# Designing a minibinder against ribosomal protein bS6

The target was the bacterial small ribosomal subunit protein bS6.

Target sequence: MRKYEGMIIIDPKLEEEKIKEKIEDVKKIIEKKGKIEKIDEWGKRQLAYPIKKREEGYYLVIEFEADGSVIQDLRKHMDIGTDYLRYMFIRR

Starting binder sequence: EEEEEEEEEAIRKAAEEAFEEILKEMEKEGFEVFLGEGDPPEFYALLKYFYAKYFKKLKNPRLAYYFSKFAKNQ

All structures and effects on binding were computed, and none was measured.

## The binder's loops and second helix

The first mutant, Phe31Tyr, changed a binder loop residue that lay against the target's Ile90 and Arg92. It was predicted to be tolerated, and the starting sequence remained the working design. Tyrosine kept both contacts, so its hydroxyl seemed to add little.

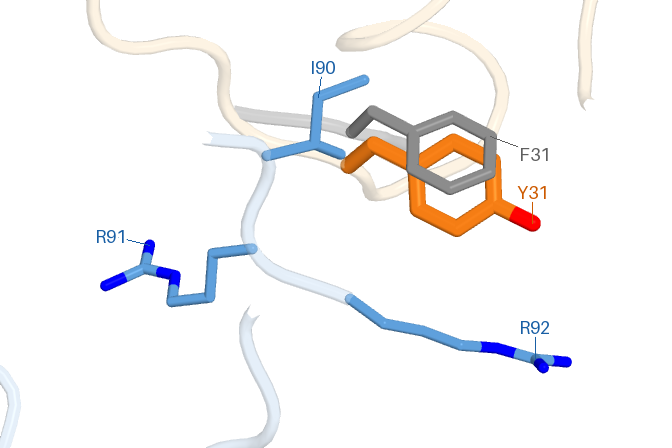
Phe31Tyr beside target Ile90, Arg91 and Arg92, with the old side chain gray, the new one orange and target residues blue. Throughout, dashed lines are the polar contacts of just the one model drawn; the discussion ignores those that don't recur across predictions.

Gly30Trp + Glu37Ile altered two loop positions: Gly30 grazed target Arg91, and Glu37 hydrogen-bonded through its backbone to target Arg86. The mutant came out far behind in the prediction. It could not be placed reliably on the target, so no contacts were available to explain the loss.

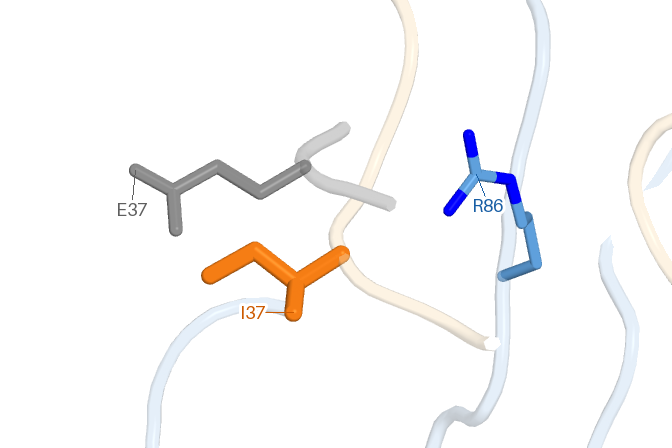
Glu37Ile shown with target Arg86.

Glu42Thr + Tyr54Leu lay in the second helix. Glu42 formed a salt bridge with target Arg86 and touched target Tyr49 and Ile51, while Tyr54 hydrogen-bonded to target Glu5 and rested on target Ile90 and Arg92. This was a poorer predicted binder. Thr42 offered Arg86 a neutral hydrogen bond, and Leu54 only brushed Ile90. Either weakened site could have been responsible.

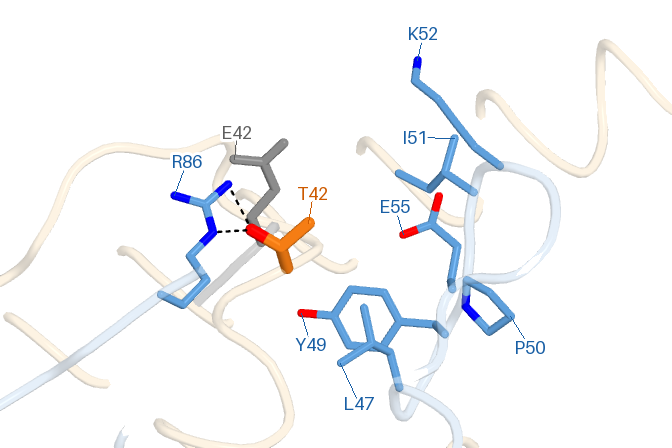
Glu42Thr near target Tyr49, Ile51 and Arg86.

In the same helix, Leu47Phe + Phe50Val replaced a leucine touching target Met88 and a ring covering target Glu5, Gly6, Met7, Met88 and Ile90. The pair was predicted to diminish binding. No dependable arrangement of the complex emerged, leaving it a guess that valine was too small to replace the ring.

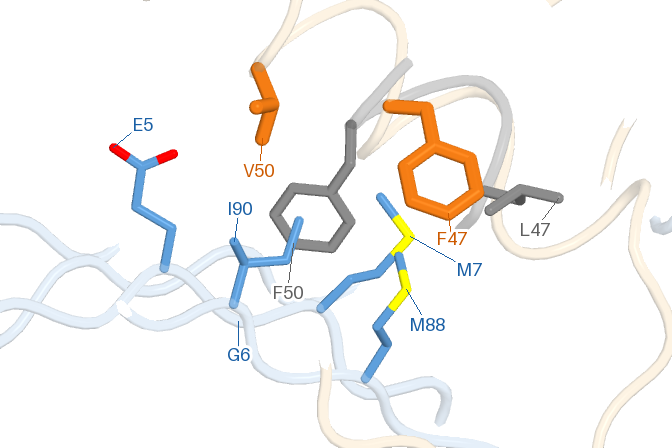
Leu47Phe + Phe50Val with target Glu5, Gly6, Met7, Met88 and Ile90.

Gly38Lys + Lys53Glu changed a loop glycine in faint contact with target Arg86 and a helix lysine salt-bridged to target Glu5 and Glu63. It was predicted to be severely damaging. The binder's placement was uncertain, but each change could have brought like charges together.

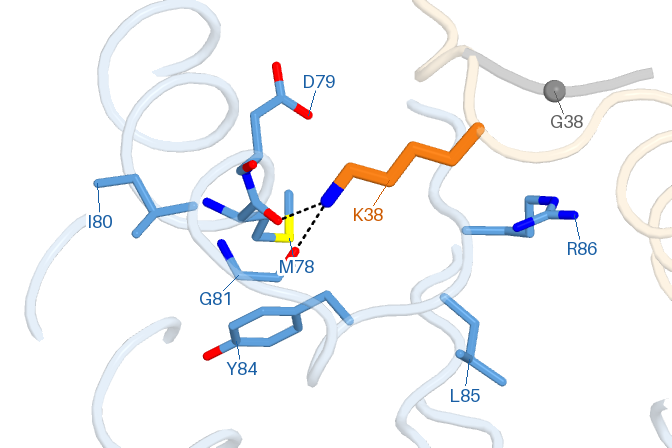
Gly38Lys near target Asp79, Leu85 and Arg86.

Next came Gly36Ser + Ala45Glu. The loop residue Gly36 shared a backbone hydrogen bond with target Tyr87, and Ala45 in the helix touched target Tyr59. This mutant came out ahead in the prediction and became the working design. Ser36 kept the backbone pairing, added a hydrogen bond to the Tyr87 backbone and nestled against target Arg86 and Tyr87. Glu45 still touched Tyr59 and hydrogen-bonded to the backbone of target Ala48. Elsewhere, binder Met26 and Phe70 reached target Ile90 and Ala48, respectively. Giving target backbone groups polar partners probably helped, though neither change could be credited alone.

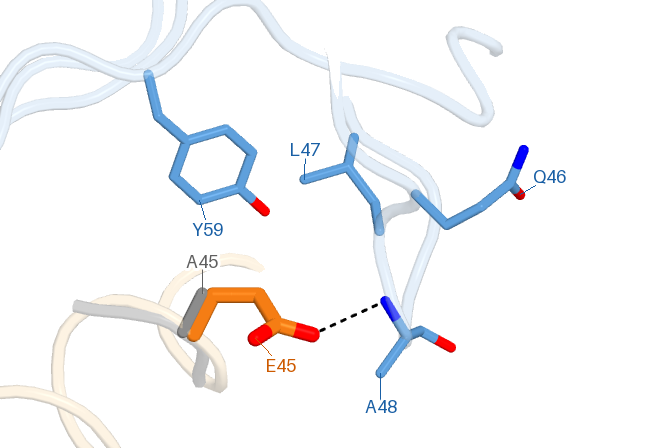
Ala45Glu with target Gln46, Leu47, Ala48 and Tyr59.

## Around the target's Arg86 and Tyr87

Ser36Gln + Glu42Lys replaced the serine bonded to target Tyr87 and the glutamate paired with target Arg86. The result was a poorer predicted binder than the new working design. Gln36 kept the backbone pairing without serine's extra bond, and binder Glu37 lost its backbone bond to Arg86. Lys42 put a positive charge near that arginine, probably turning attraction into repulsion.

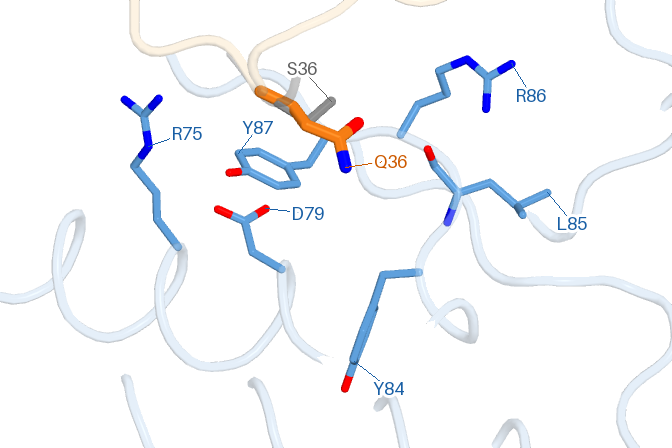
Ser36Gln near target Asp79, Arg86 and Tyr87.

Ser36Tyr + Glu42Tyr put rings at the same two positions, the partners of target Tyr87 and Arg86. It came out behind in the prediction. Tyr36 reached target Asp79, while Tyr42 hydrogen-bonded to target Glu55 and met target Ile9, Leu47, Leu85 and Arg86. These contacts apparently failed to repay the loss of the salt bridge, serine's extra bond, and the backbone bonds from binder Leu35 and Glu37 to target Arg75 and Arg86.

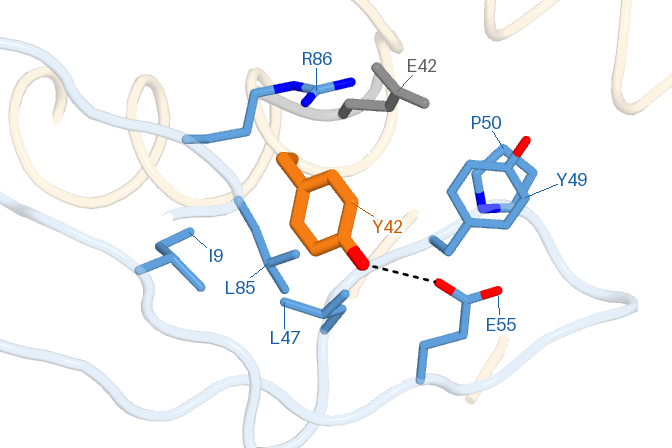
Glu42Tyr among target Ile9, Leu47, Glu55, Leu85 and Arg86.

## The face of the target's sheet

Val33Lys + Tyr49His changed a strand valine resting on target Met88 and a helix tyrosine that hydrogen-bonded to target Glu5 and lay against target Met7, Trp42 and Val61. The combination was predicted to diminish binding sharply. Lys33 made only glancing contacts, and His49 kept the Glu5 bond but no longer reached Val61. Lost nonpolar packing at one or both sites was the likely cost.

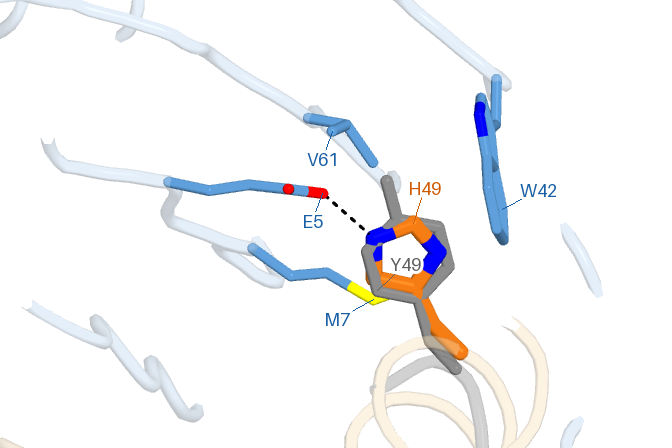
Tyr49His with target Glu5, Met7, Trp42 and Val61.

Leu46Val shortened a helix side chain surrounded by target Met7, Ile9, Arg86, Tyr87 and Met88. It came out level in the prediction and was not carried forward. Valine reached only the methionines, so the contacts did not explain why the change cost so little.

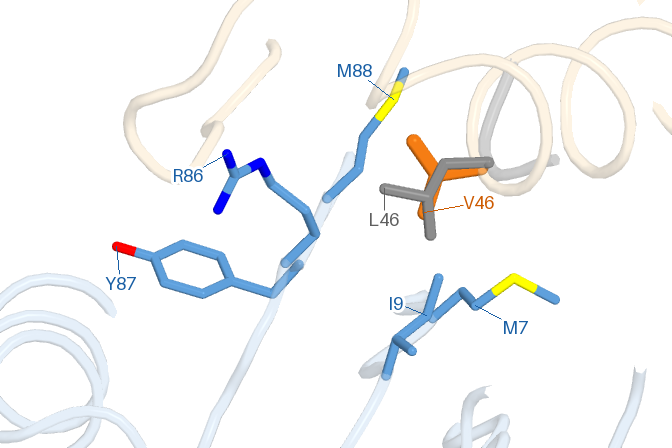
Leu46Val among target Met7, Ile9, Arg86, Tyr87 and Met88.

## The binder's loops and the start of its second helix

Ser36Met + Phe43Trp replaced the serine bonded to target Tyr87 and a helix phenylalanine leaning on target Arg86. The pair was predicted to be damaging. Met36 reached target Asp79 but lacked serine's extra hydrogen bond, Trp43 scarcely met Arg86, and binder Glu37 lost its bond to that arginine. These losses seemed to outweigh new hydrogen bonds from binder Glu42 and Glu45.

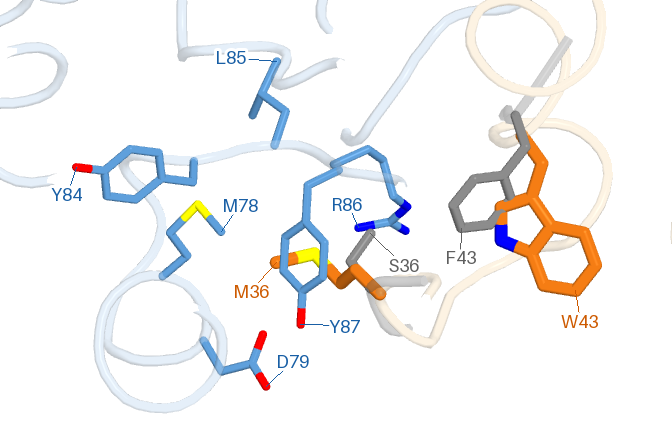
Ser36Met + Phe43Trp near target Asp79, Arg86 and Tyr87.

Glu42Pro removed the glutamate that touched target Tyr49 and Ile51 and paired with target Arg86. The prediction put it behind the working design. Proline hardly reached the arginine, and binder Glu37 and Glu45 lost their hydrogen bonds to the target. The missing salt bridge was a likely cause, perhaps compounded by proline's rigid backbone.

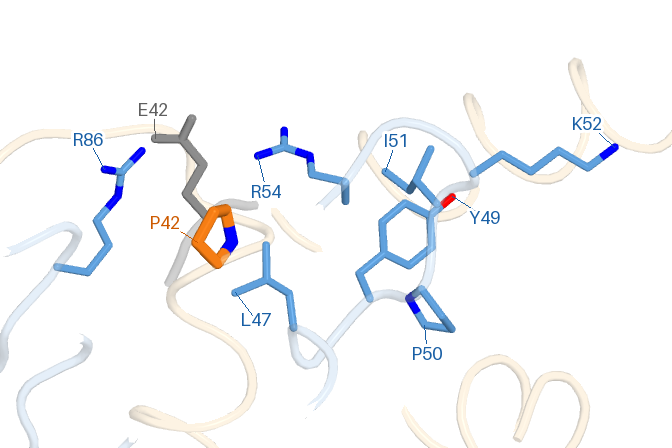
Glu42Pro with target Tyr49, Ile51 and Arg86.

Ser36Asn + Glu37Asp changed the loop neighbours that hydrogen-bonded to target Tyr87 and Arg86, respectively. The mutant was predicted to be tolerated, and the working design stayed as it was. Asp37 only skimmed Arg86, but Asn36 bonded to the backbones of target Leu85 and Tyr87, which may have compensated.

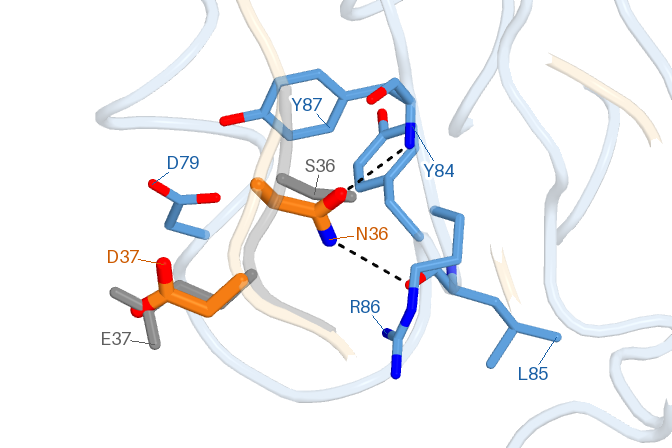
Ser36Asn + Glu37Asp beside target Leu85, Arg86 and Tyr87.

Phe31Leu took away the loop ring lying on target Ile90 and Arg92. Predicted binding was about the same, and Phe31 was retained. Leucine kept both contacts, as tyrosine had, suggesting that the site accepted various bulky side chains, aromatic or not.

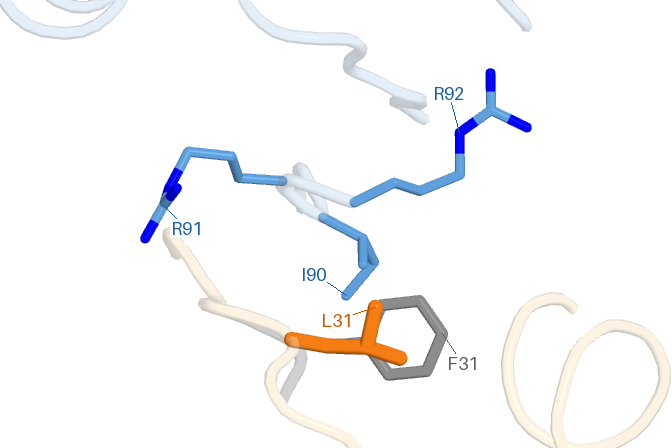
Phe31Leu beside target Ile90, Arg91 and Arg92.

## The second helix across the target's sheet and loop

Glu32Gln + Phe50Arg changed a strand glutamate, joined to target Arg91 by backbone pairing and a salt bridge, and the helix ring over target Glu5, Gly6, Met88 and Ile90. This was a far poorer predicted binder. Gln32 kept the pairing but traded its salt bridge for a hydrogen bond. Arg50 formed salt bridges with target Glu5 and Glu63 while leaving Met88 and Ile90, and the whole binder shifted. The new charge pairs apparently could not replace the interactions given up.

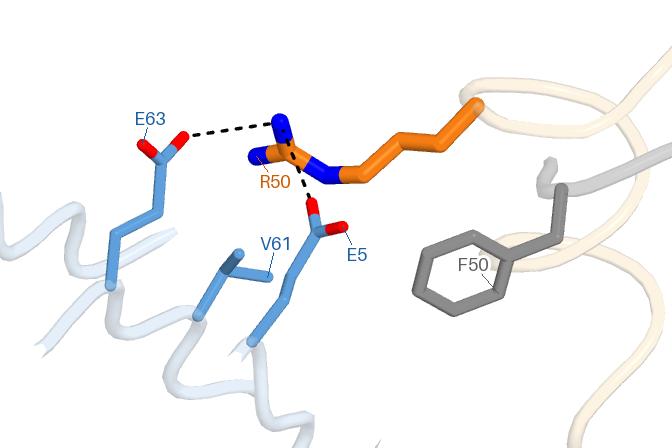
Phe50Arg with target Glu5, Val61 and Glu63, the old binder overlaid on the new pose.

Tyr54Asp replaced the helix tyrosine that hydrogen-bonded to target Glu5 and lay against target Ile90 and Arg92. It was predicted to diminish binding. Aspartate gained a salt bridge with Arg92 but sat near the negative Glu5. As with leucine earlier, losing the ring and its hydrogen bond probably mattered, here with repulsion added.

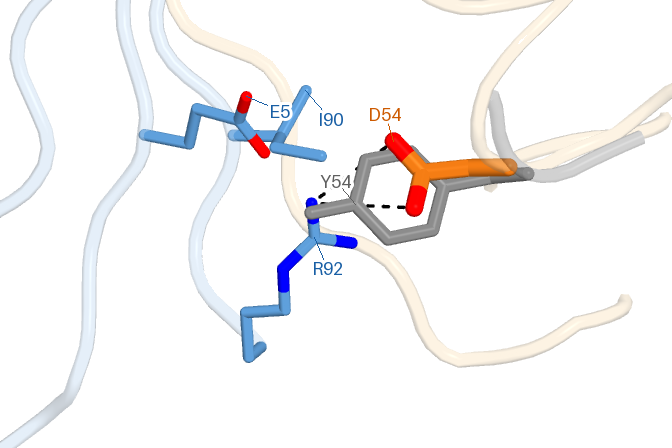
Tyr54Asp among target Glu5, Ile90 and Arg92.

Leu46Met changed the helix leucine seated among target Met7, Ile9, Arg86, Tyr87 and Met88. It was predicted to boost binding greatly and entered the working design. Methionine touched the same residues while nearby packing rearranged: binder Phe43, Glu45 and Phe50 gained contact with target Met88, Ala48 and Met7, respectively, and binder Met26 and Tyr44 lost contacts. A longer, unbranched chain may have fitted better than either leucine or valine, although its own contacts did not explain so large a gain.

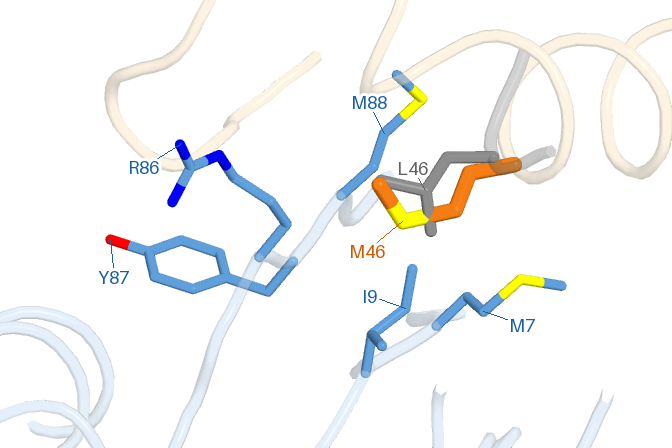
Leu46Met among target Met7, Ile9, Arg86, Tyr87 and Met88.

One helical turn along, Phe50Met replaced the ring spanning target Glu5, Gly6, Met7, Met88 and Ile90. The mutant came out behind the updated working design in the prediction. Methionine kept all these partners except Met88. Together with the valine and arginine mutants, this suggested that a broad, flat side chain suited the patch best.

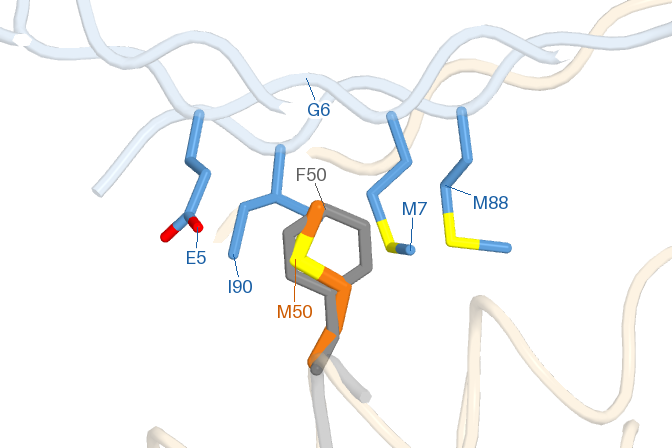
Phe50Met with target Glu5, Gly6, Met7, Met88 and Ile90.

Glu42Thr, now on its own, removed the glutamate touching target Tyr49 and Ile51 and salt-bridged to target Arg86. It was predicted to be highly damaging. Threonine kept both packing contacts and hydrogen-bonded to Arg86, but the salt bridge was gone, as was binder Glu37's backbone bond to that arginine. A neutral hydrogen bond seemed a poor substitute for the negative charge, which every replacement tried here had removed.

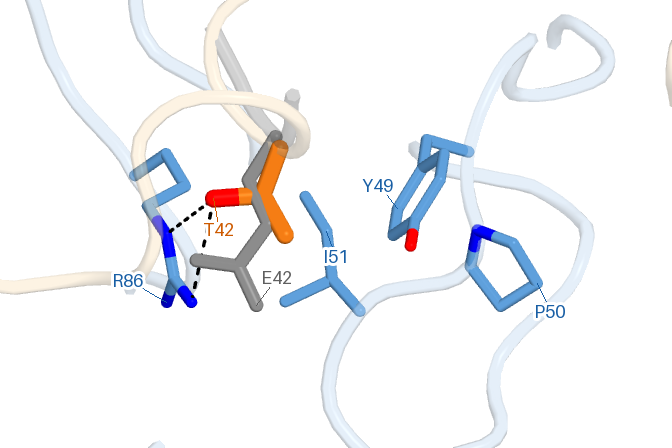
Glu42Thr beside target Tyr49, Pro50, Ile51 and Arg86.

## The whole interface

The best design carried Gly36Ser + Ala45Glu + Leu46Met. It was a far better predicted binder than the starting sequence, and its interface was modelled with confidence.

Final binder sequence: EEEEEEEEEAIRKAAEEAFEEILKEMEKEGFEVFLSEGDPPEFYEMLKYFYAKYFKKLKNPRLAYYFSKFAKNQ

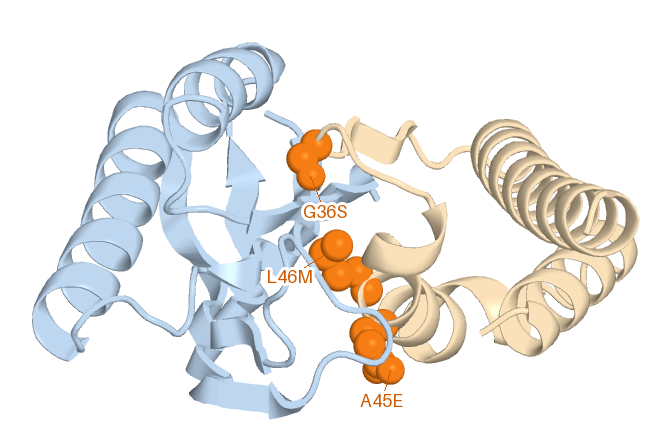
The final complex, with the target pale blue, the binder pale orange and the side chains changed from the start as orange spheres.

The predictions favored a binder that paired its backbone with the target's last strand and laid a helix across the sheet. Binder Glu32, Phe34 and Ser36 supplied the pairing, to target Arg91, Phe89 and Tyr87. At binder position 36, a small hydrogen-bonding side chain such as serine or asparagine looked suitable. Glutamine, tyrosine and methionine appeared only in poorer mutants, always with a second change. Glutamate at 45 was favored jointly with Ser36, and position 31 accepted phenylalanine, tyrosine or leucine.

Over the target's Met7, Ile9, Met88 and Ile90, the predictions favored nonpolar side chains of particular shapes: a flexible methionine at binder position 46 and a flat phenylalanine at 50. Around this core they favored glutamate at binder position 42 for target Arg86 and tyrosine at 54 for target Glu5 and Ile90. Binder Tyr49 and Lys53, also facing Glu5, and Val33 on the strand seemed worth keeping, although that evidence came only from paired changes.

The predictions argued against removing the charge at binder position 42, giving up the rings at 50 and 54, and placing like charges beside target Arg86 or Glu5. New salt bridges and hydrogen bonds did not rescue mutants that had surrendered these interactions.